Researcher: A methionine sits between a histidine and a proline in a loop of our target, a bacterial HIT domain-containing protein, and a minibinder rests its sheet against it.

The target sequence is: MSETGCVFCAVVAALEEADTCPAGDAGHVLRKVQDLPASVAILAPDEYYRGYTLVVSKTHATELYELPDRESAQYFNDMLRVARAIAAAFRPRKMNYEVLGNTVAHLHWHLFPRYDSDPNPKRPTCETNHMPRLPEPQEYAETVAAIRRYLA

The starting binder is: LERLLRIMKETLKKVGYEAEVLGVDVDVEKREANVRLIGRKNGEEVPMLAMFELSEDGRTLALGVKTDDKMIAATIKRDEKGNVRMRLAEYAIL

Backbone model:
Amino acid sequence: MSETGCVFCAVVAALEEADTCPAGDAGHVLRKVQDLPASVAILAPDEYYRGYTLVVSKTHATELYELPDRESAQYFNDMLRVARAIAAAFRPRKMNYEVLGNTVAHLHWHLFPRYDSDPNPKRPTCETNHMPRLPEPQEYAETVAAIRRYLA
Amino acid sequence: LERLLRIMKETLKKVGYEAEVLGVDVDVEKREANVRLIGRKNGEEVPMLAMFELSEDGRTLALGVKTDDKMIAATIKRDEKGNVRMRLAEYAIL
Repeated sequence: MSETGCVFCAVVAALEEADTCPAGDAGHVLRKVQDLPASVAILAPDEYYRGYTLVVSKTHATELYELPDRESAQYFNDMLRVARAIAAAFRPRKMNYEVLGNTVAHLHWHLFPRYDSDPNPKRPTCETNHMPRLPEPQEYAETVAAIRRYLA
Repeated sequence: LERLLRIMKETLKKVGYEAEVLGVDVDVEKREANVRLIGRKNGEEVPMLAMFELSEDGRTLALGVKTDDKMIAATIKRDEKGNVRMRLAEYAIL
């Protein structure tokens, strides 16, 4: 279920009994949105796309097809629950759903809300070269609360 | 320019890197700058690209320093009294 040296294994473990954990050496704090049956939803540090959330598998697996059938189905449904909550909270024009893992292979969904104000609304996120957006701690807390409202 | 480089170096020092600037490219019309550099930490050298963007109102400076596997991001805001505040995050590129 875990792998030594994997950043997301460490994050999943830290968030089992906490709502936050440290991210790197700079003092930024990762914030749990929700503990889910097969995953942990975490608010992304870069909130350029407001509500951008990661849905991290509790199992250290590097390919979706490596999960047992029941777990992969649960993991997919976990992601759908989070995506619906984000959409309800922020009413984006479109949700984008990505599983990549080229840098950190531990399974994680990227859930990117796309808005009318996006300067490149028709391009995939990998083609939008934007500066990271780091809101104040209060805005992070408000974003988490807004999403959680629709997960209860 | 000197102020931007100082901000970059101070930011990188907070996460353990000493910086050696290799080149600077400035685009005044876009309010952007790019700095190619080597970051040094624990005897290792890491190529980095630092990107700056100044907001239209001139009050917010965004900094992103990218390596092959992580981002070191900062937002530097100046209020109307001239006070400067920095928000900093280091995270894996995913």

Modeller: That is target M131, which meets binder M51, E53 and A62. All structures and binding outcomes here are computed, with nothing measured.

Researcher: What is the verdict on R87P as a first step?

Modeller: Neutral; predicted binding is flat, so the parent sequence stays. On strand 6, arginine hydrogen-bonds to the target's P135 backbone and lies against E136 and P137. Proline only grazes L134 and E136, but a new hydrogen bond from binder T75 to the target's L134 backbone may compensate.

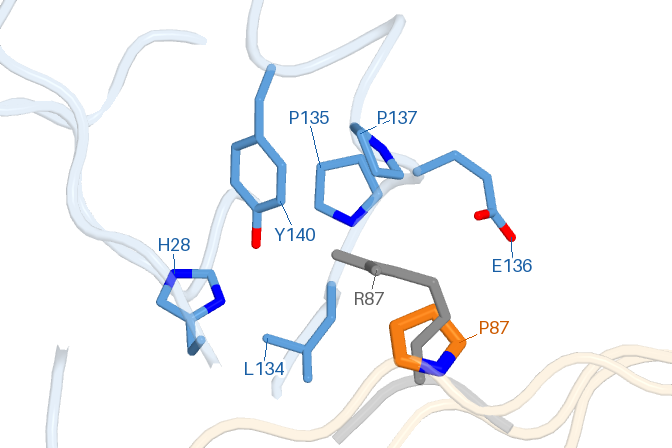
R87P is shown with the old side chain gray, the new one orange, and target residues, including L134 to P137, blue. Dashes in these pictures mark polar contacts in a single prediction; only those that persist from model to model count as bonds in the text.

Researcher: Are A74Y and R87K likely to make the binder stickier?

Modeller: No, it is predicted to be less sticky. A74 on strand 5 only brushes target L134, while R87 holds that same loop. The variant cannot be placed reliably, so contacts do not show which mutation hurts.

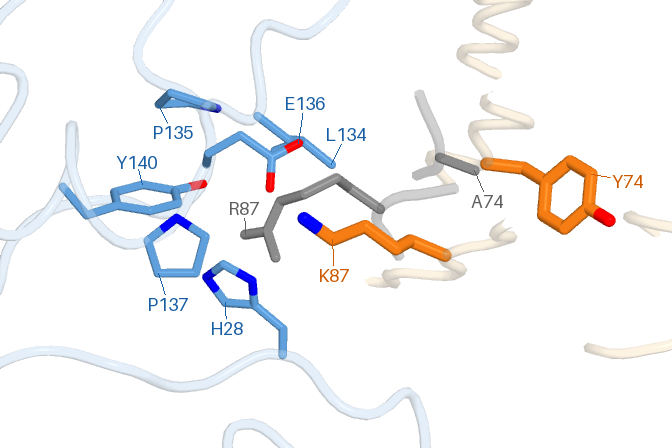
A74Y and R87K are shown near target H28, L134 and E136.

Researcher: Does A73S with A89D enhance binding?

Modeller: No, it reduces modelled binding. These alanines, on strands 5 and 6, both touch target L134, with A73 also meeting P132 and A89 meeting H28. Polar groups may suit this largely nonpolar patch poorly, though the variant's pose is uncertain.

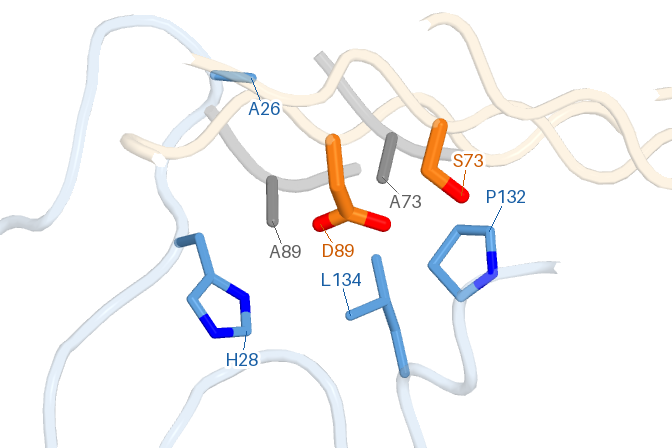
A73S and A89D are shown with target H28, P132 and L134.

Researcher: How would you judge L94V?

Modeller: Favourable; predicted binding goes up, and this becomes the parent sequence. The binder's terminal residue keeps target F8, L54 and V104, exchanging H110 for H108. Binder R87 gains a salt bridge to target E136, which may help, although contacts with target M131, P132 and A26 are lost.

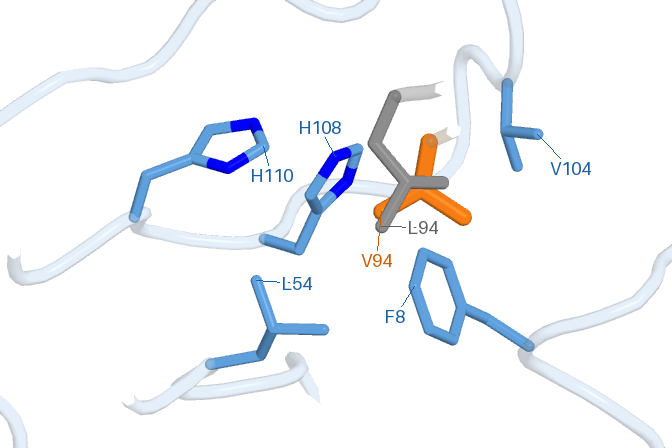
L94V is shown among target F8, L54, V104, H108 and H110.

Researcher: Should A73E with R87K make it stickier?

Modeller: No, the prediction is far less sticky, with no dependable pose. Glutamate puts a charge where alanine meets target L134, and lysine may not reproduce arginine's bonds to the L134 and P135 backbone. Neither mutation can be blamed alone.

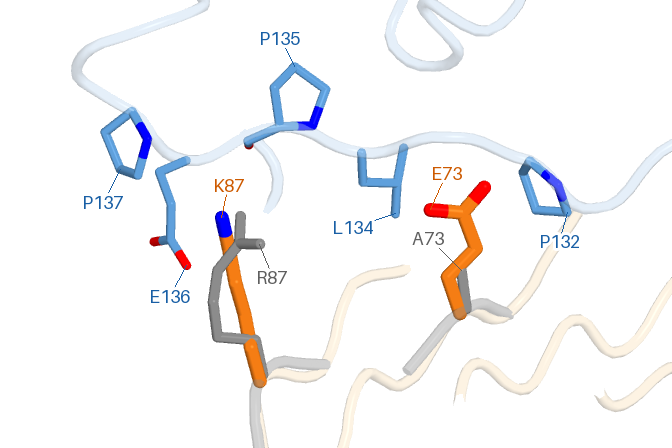
A73E and R87K are laid onto the earlier pose, beside target P132, L134 and E136.

Researcher: Does the V15F, D68Y variant improve binding?

Modeller: No, computed binding is about the same, and neither is kept. On helix 1, phenylalanine reaches target A26 where valine has no steady partner, while loop residue 68 loses its light touch on target T103. The pose shifts, gaining contacts at target N129 and C126 but pulling binder V94 off F8, L54 and V104, perhaps an even trade.

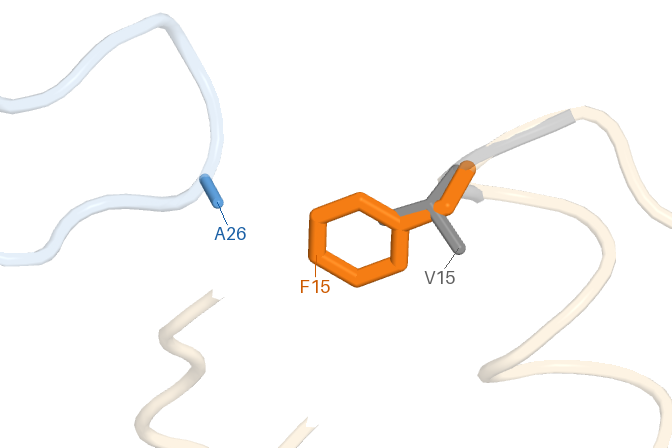
V15F is shown by target A26, with the old binder laid onto the new pose.

Researcher: What is your verdict on L49Y?

Modeller: Neutral; expected binding is level, so the parent sequence stands. Leucine on strand 3 has no lasting target contact, and tyrosine merely skims target N129. Binder M51 regains target M131 without evident benefit.

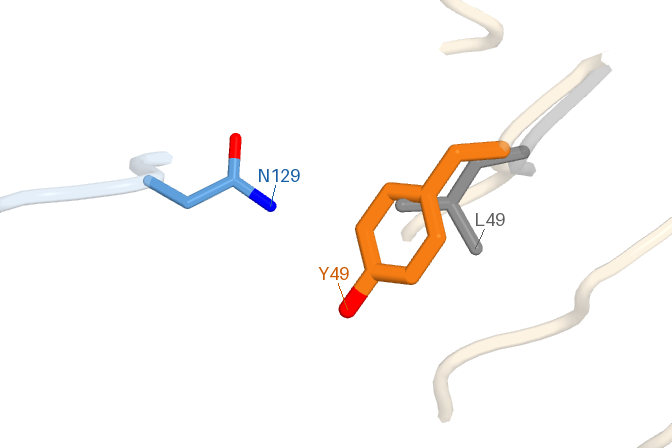
L49Y is shown beside target N129.

Researcher: Is a step combining A62D and V94A likely to be stickier?

Modeller: Yes, it is predicted to be stickier, and both enter the parent sequence. On strand 4, aspartate still rests against target M131. Residue 94 trades its side-chain packing for backbone hydrogen bonds to target T103, while binder D69, A73 and L88 pick up target T103, P132 and A26, respectively. A smaller terminus may seat better, but the two effects are not separated.

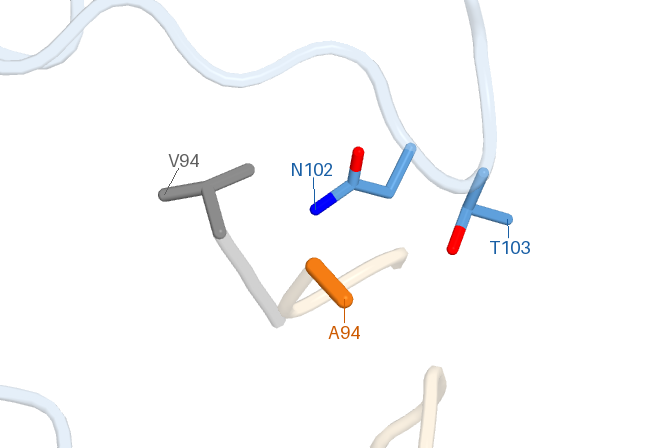
V94A is shown by target N102 and T103, with the old binder laid onto the new pose.

Researcher: Do K66Y and D69L enhance binding?

Modeller: No, they reduce predicted binding. On strand 4, lysine's hydrogen bond to target N129 gives way to tyrosine lying against N129 and H130 and bonding to the H130 backbone. In the binder's loop, leucine scarcely reaches aspartate's partner, target T103. The losses may outweigh the gains, which include a bond from binder Y91 to target D46.

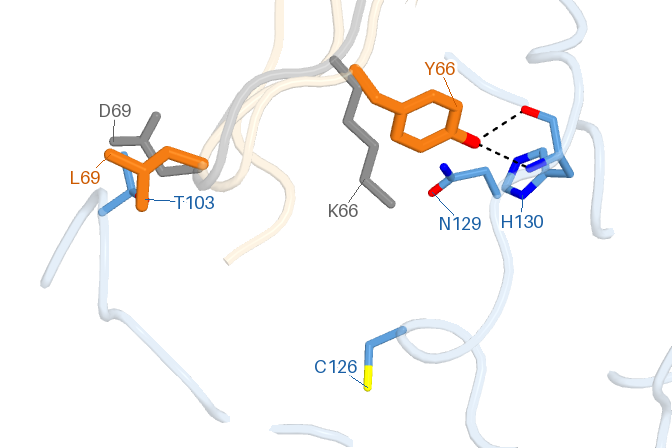
K66Y and D69L are shown with target T103, N129 and H130.

Researcher: How do you rate G64F with L88W?

Modeller: Strongly unfavourable; computed binding drops sharply, and no trustworthy pose emerges. G64 on strand 4 lies just against target M131 and P132, and L88 on strand 6 contacts target A26. Large rings may crowd these spots.

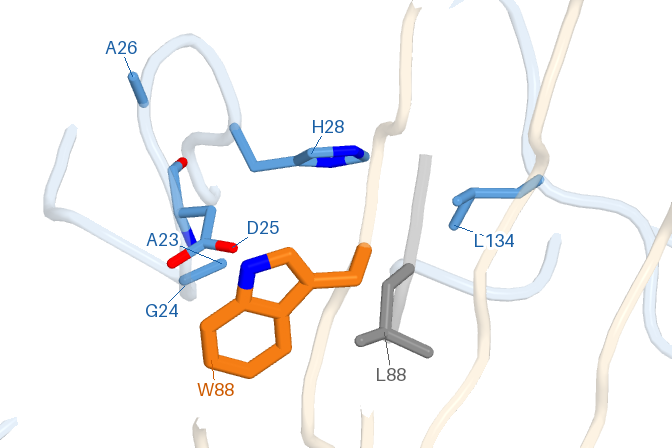
L88W is shown near target A23 to A26, H28 and L134.

Researcher: Might D62G with L88V be stickier?

Modeller: No, it is expected to be much less sticky. Glycine nearly loses aspartate's contact with target M131, while valine retains target A26. Binder D69 and A94 also release target T103, though binder I93 bonds there instead. Losing support at both loops may explain the fall.

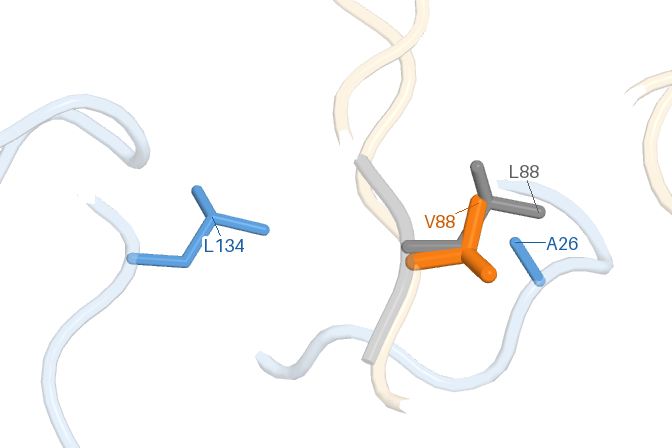
L88V is shown with target A26 and L134.

Researcher: Does E53V with G64W strengthen binding?

Modeller: No, it greatly weakens modelled binding. E53 on strand 3 and G64 both lightly touch target M131, and the variant has no clear placement. A ring at 64 again accompanies a large loss, suggesting limited room, but each time another mutation comes along.

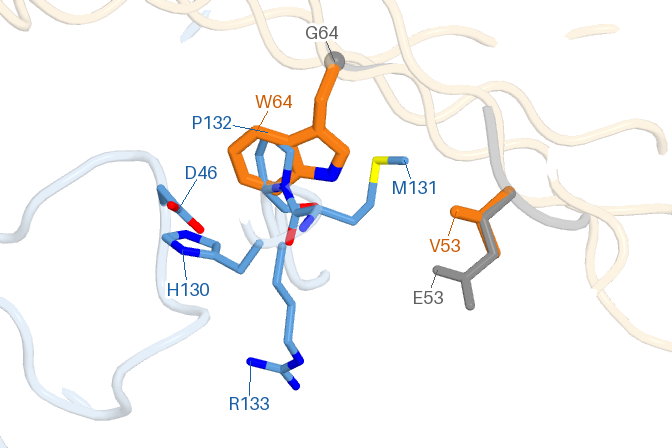
E53V and G64W are laid onto the earlier pose, near target D46, M131 and P132.

Researcher: What verdict would you give R87M with A89Y?

Modeller: Very unfavourable; predicted binding falls steeply. Methionine touches target H28 and L134 but forfeits arginine's hydrogen bonds and E136 salt bridge. Tyrosine keeps alanine's partners and adds target A23 and P45, while binder Y91 loses P45. The added bulk apparently cannot repay those losses.

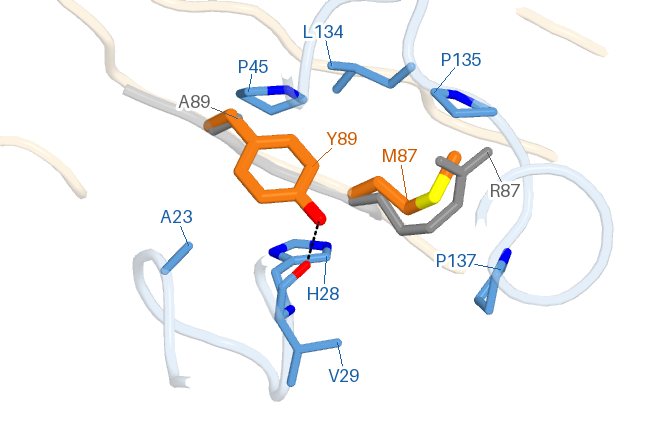
R87M and A89Y are shown with target A23, H28, P45 and L134.

Researcher: Is Y91R likely to add stickiness?

Modeller: No, the binder is modelled as far less sticky. On strand 6, tyrosine lies against target P45 and D46. Arginine forms a salt bridge with D46 and touches target Y52, but leaves P45, and binder D62 loses target M131. A ring against proline may be worth more here than a charge pair.

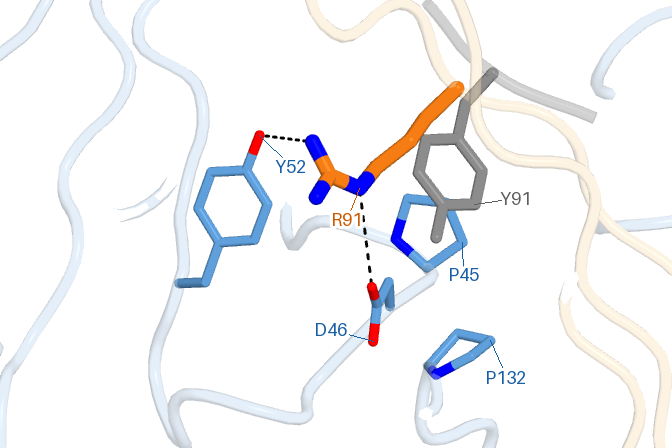
Y91R is shown among target P45, D46 and Y52.

Researcher: Does the F52L, T75V variant enhance binding?

Modeller: Yes, it enhances predicted binding, and both are kept. Position 52 on strand 3 only grazes target M131 either way. On strand 5, valine settles against target L134, which threonine hardly reaches, and binder M51 gains target H130 and M131. Swapping a hydroxyl for a methyl plausibly suits that leucine, though neither mutation appears alone.

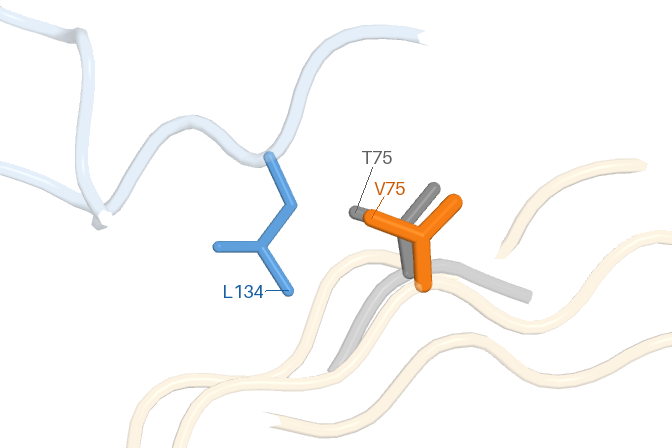
T75V is shown beside target L134.

Researcher: Which design is best overall?

Modeller: That variant, predicted to bind far better than the start. It carries F52L, A62D, T75V and L94A: LERLLRIMKETLKKVGYEAEVLGVDVDVEKREANVRLIGRKNGEEVPMLAMLELSEDGRTLDLGVKTDDKMIAAVIKRDEKGNVRMRLAEYAIA

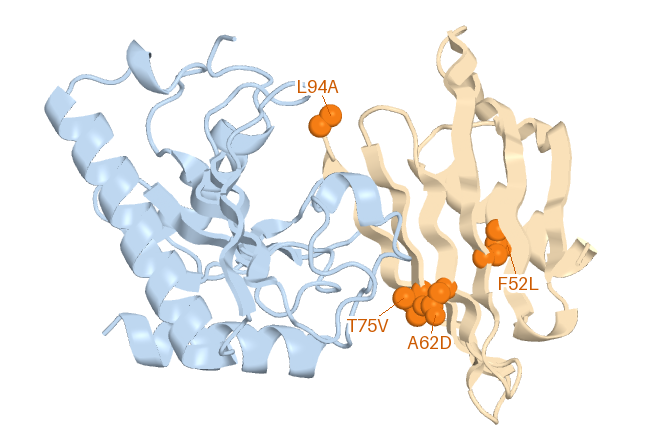
The whole final complex shows the target pale blue, the binder pale orange, and side chains differing from the start as orange spheres.

Researcher: So what does this target want from a binder?

Modeller: The predictions favour a sheet fitted closely to the target's M131 to E136 loop. Binder M51 and D62 meet M131, while small nonpolar residues at 73, 75 and 89 surround L134. Binder K77 and R87 pair with E136, although proline at 87 is tolerated in the starting design. Elsewhere they favour binder K66 bonding to target N129, a tyrosine at 91 against target P45, and binder D69 and a small residue 94 beside target T103.

They argue against arginine at 91. Less certainly, because the mutations come in pairs, they disfavour rings at 64, glycine at 62, polar groups at 73, and charge or bulk at 89.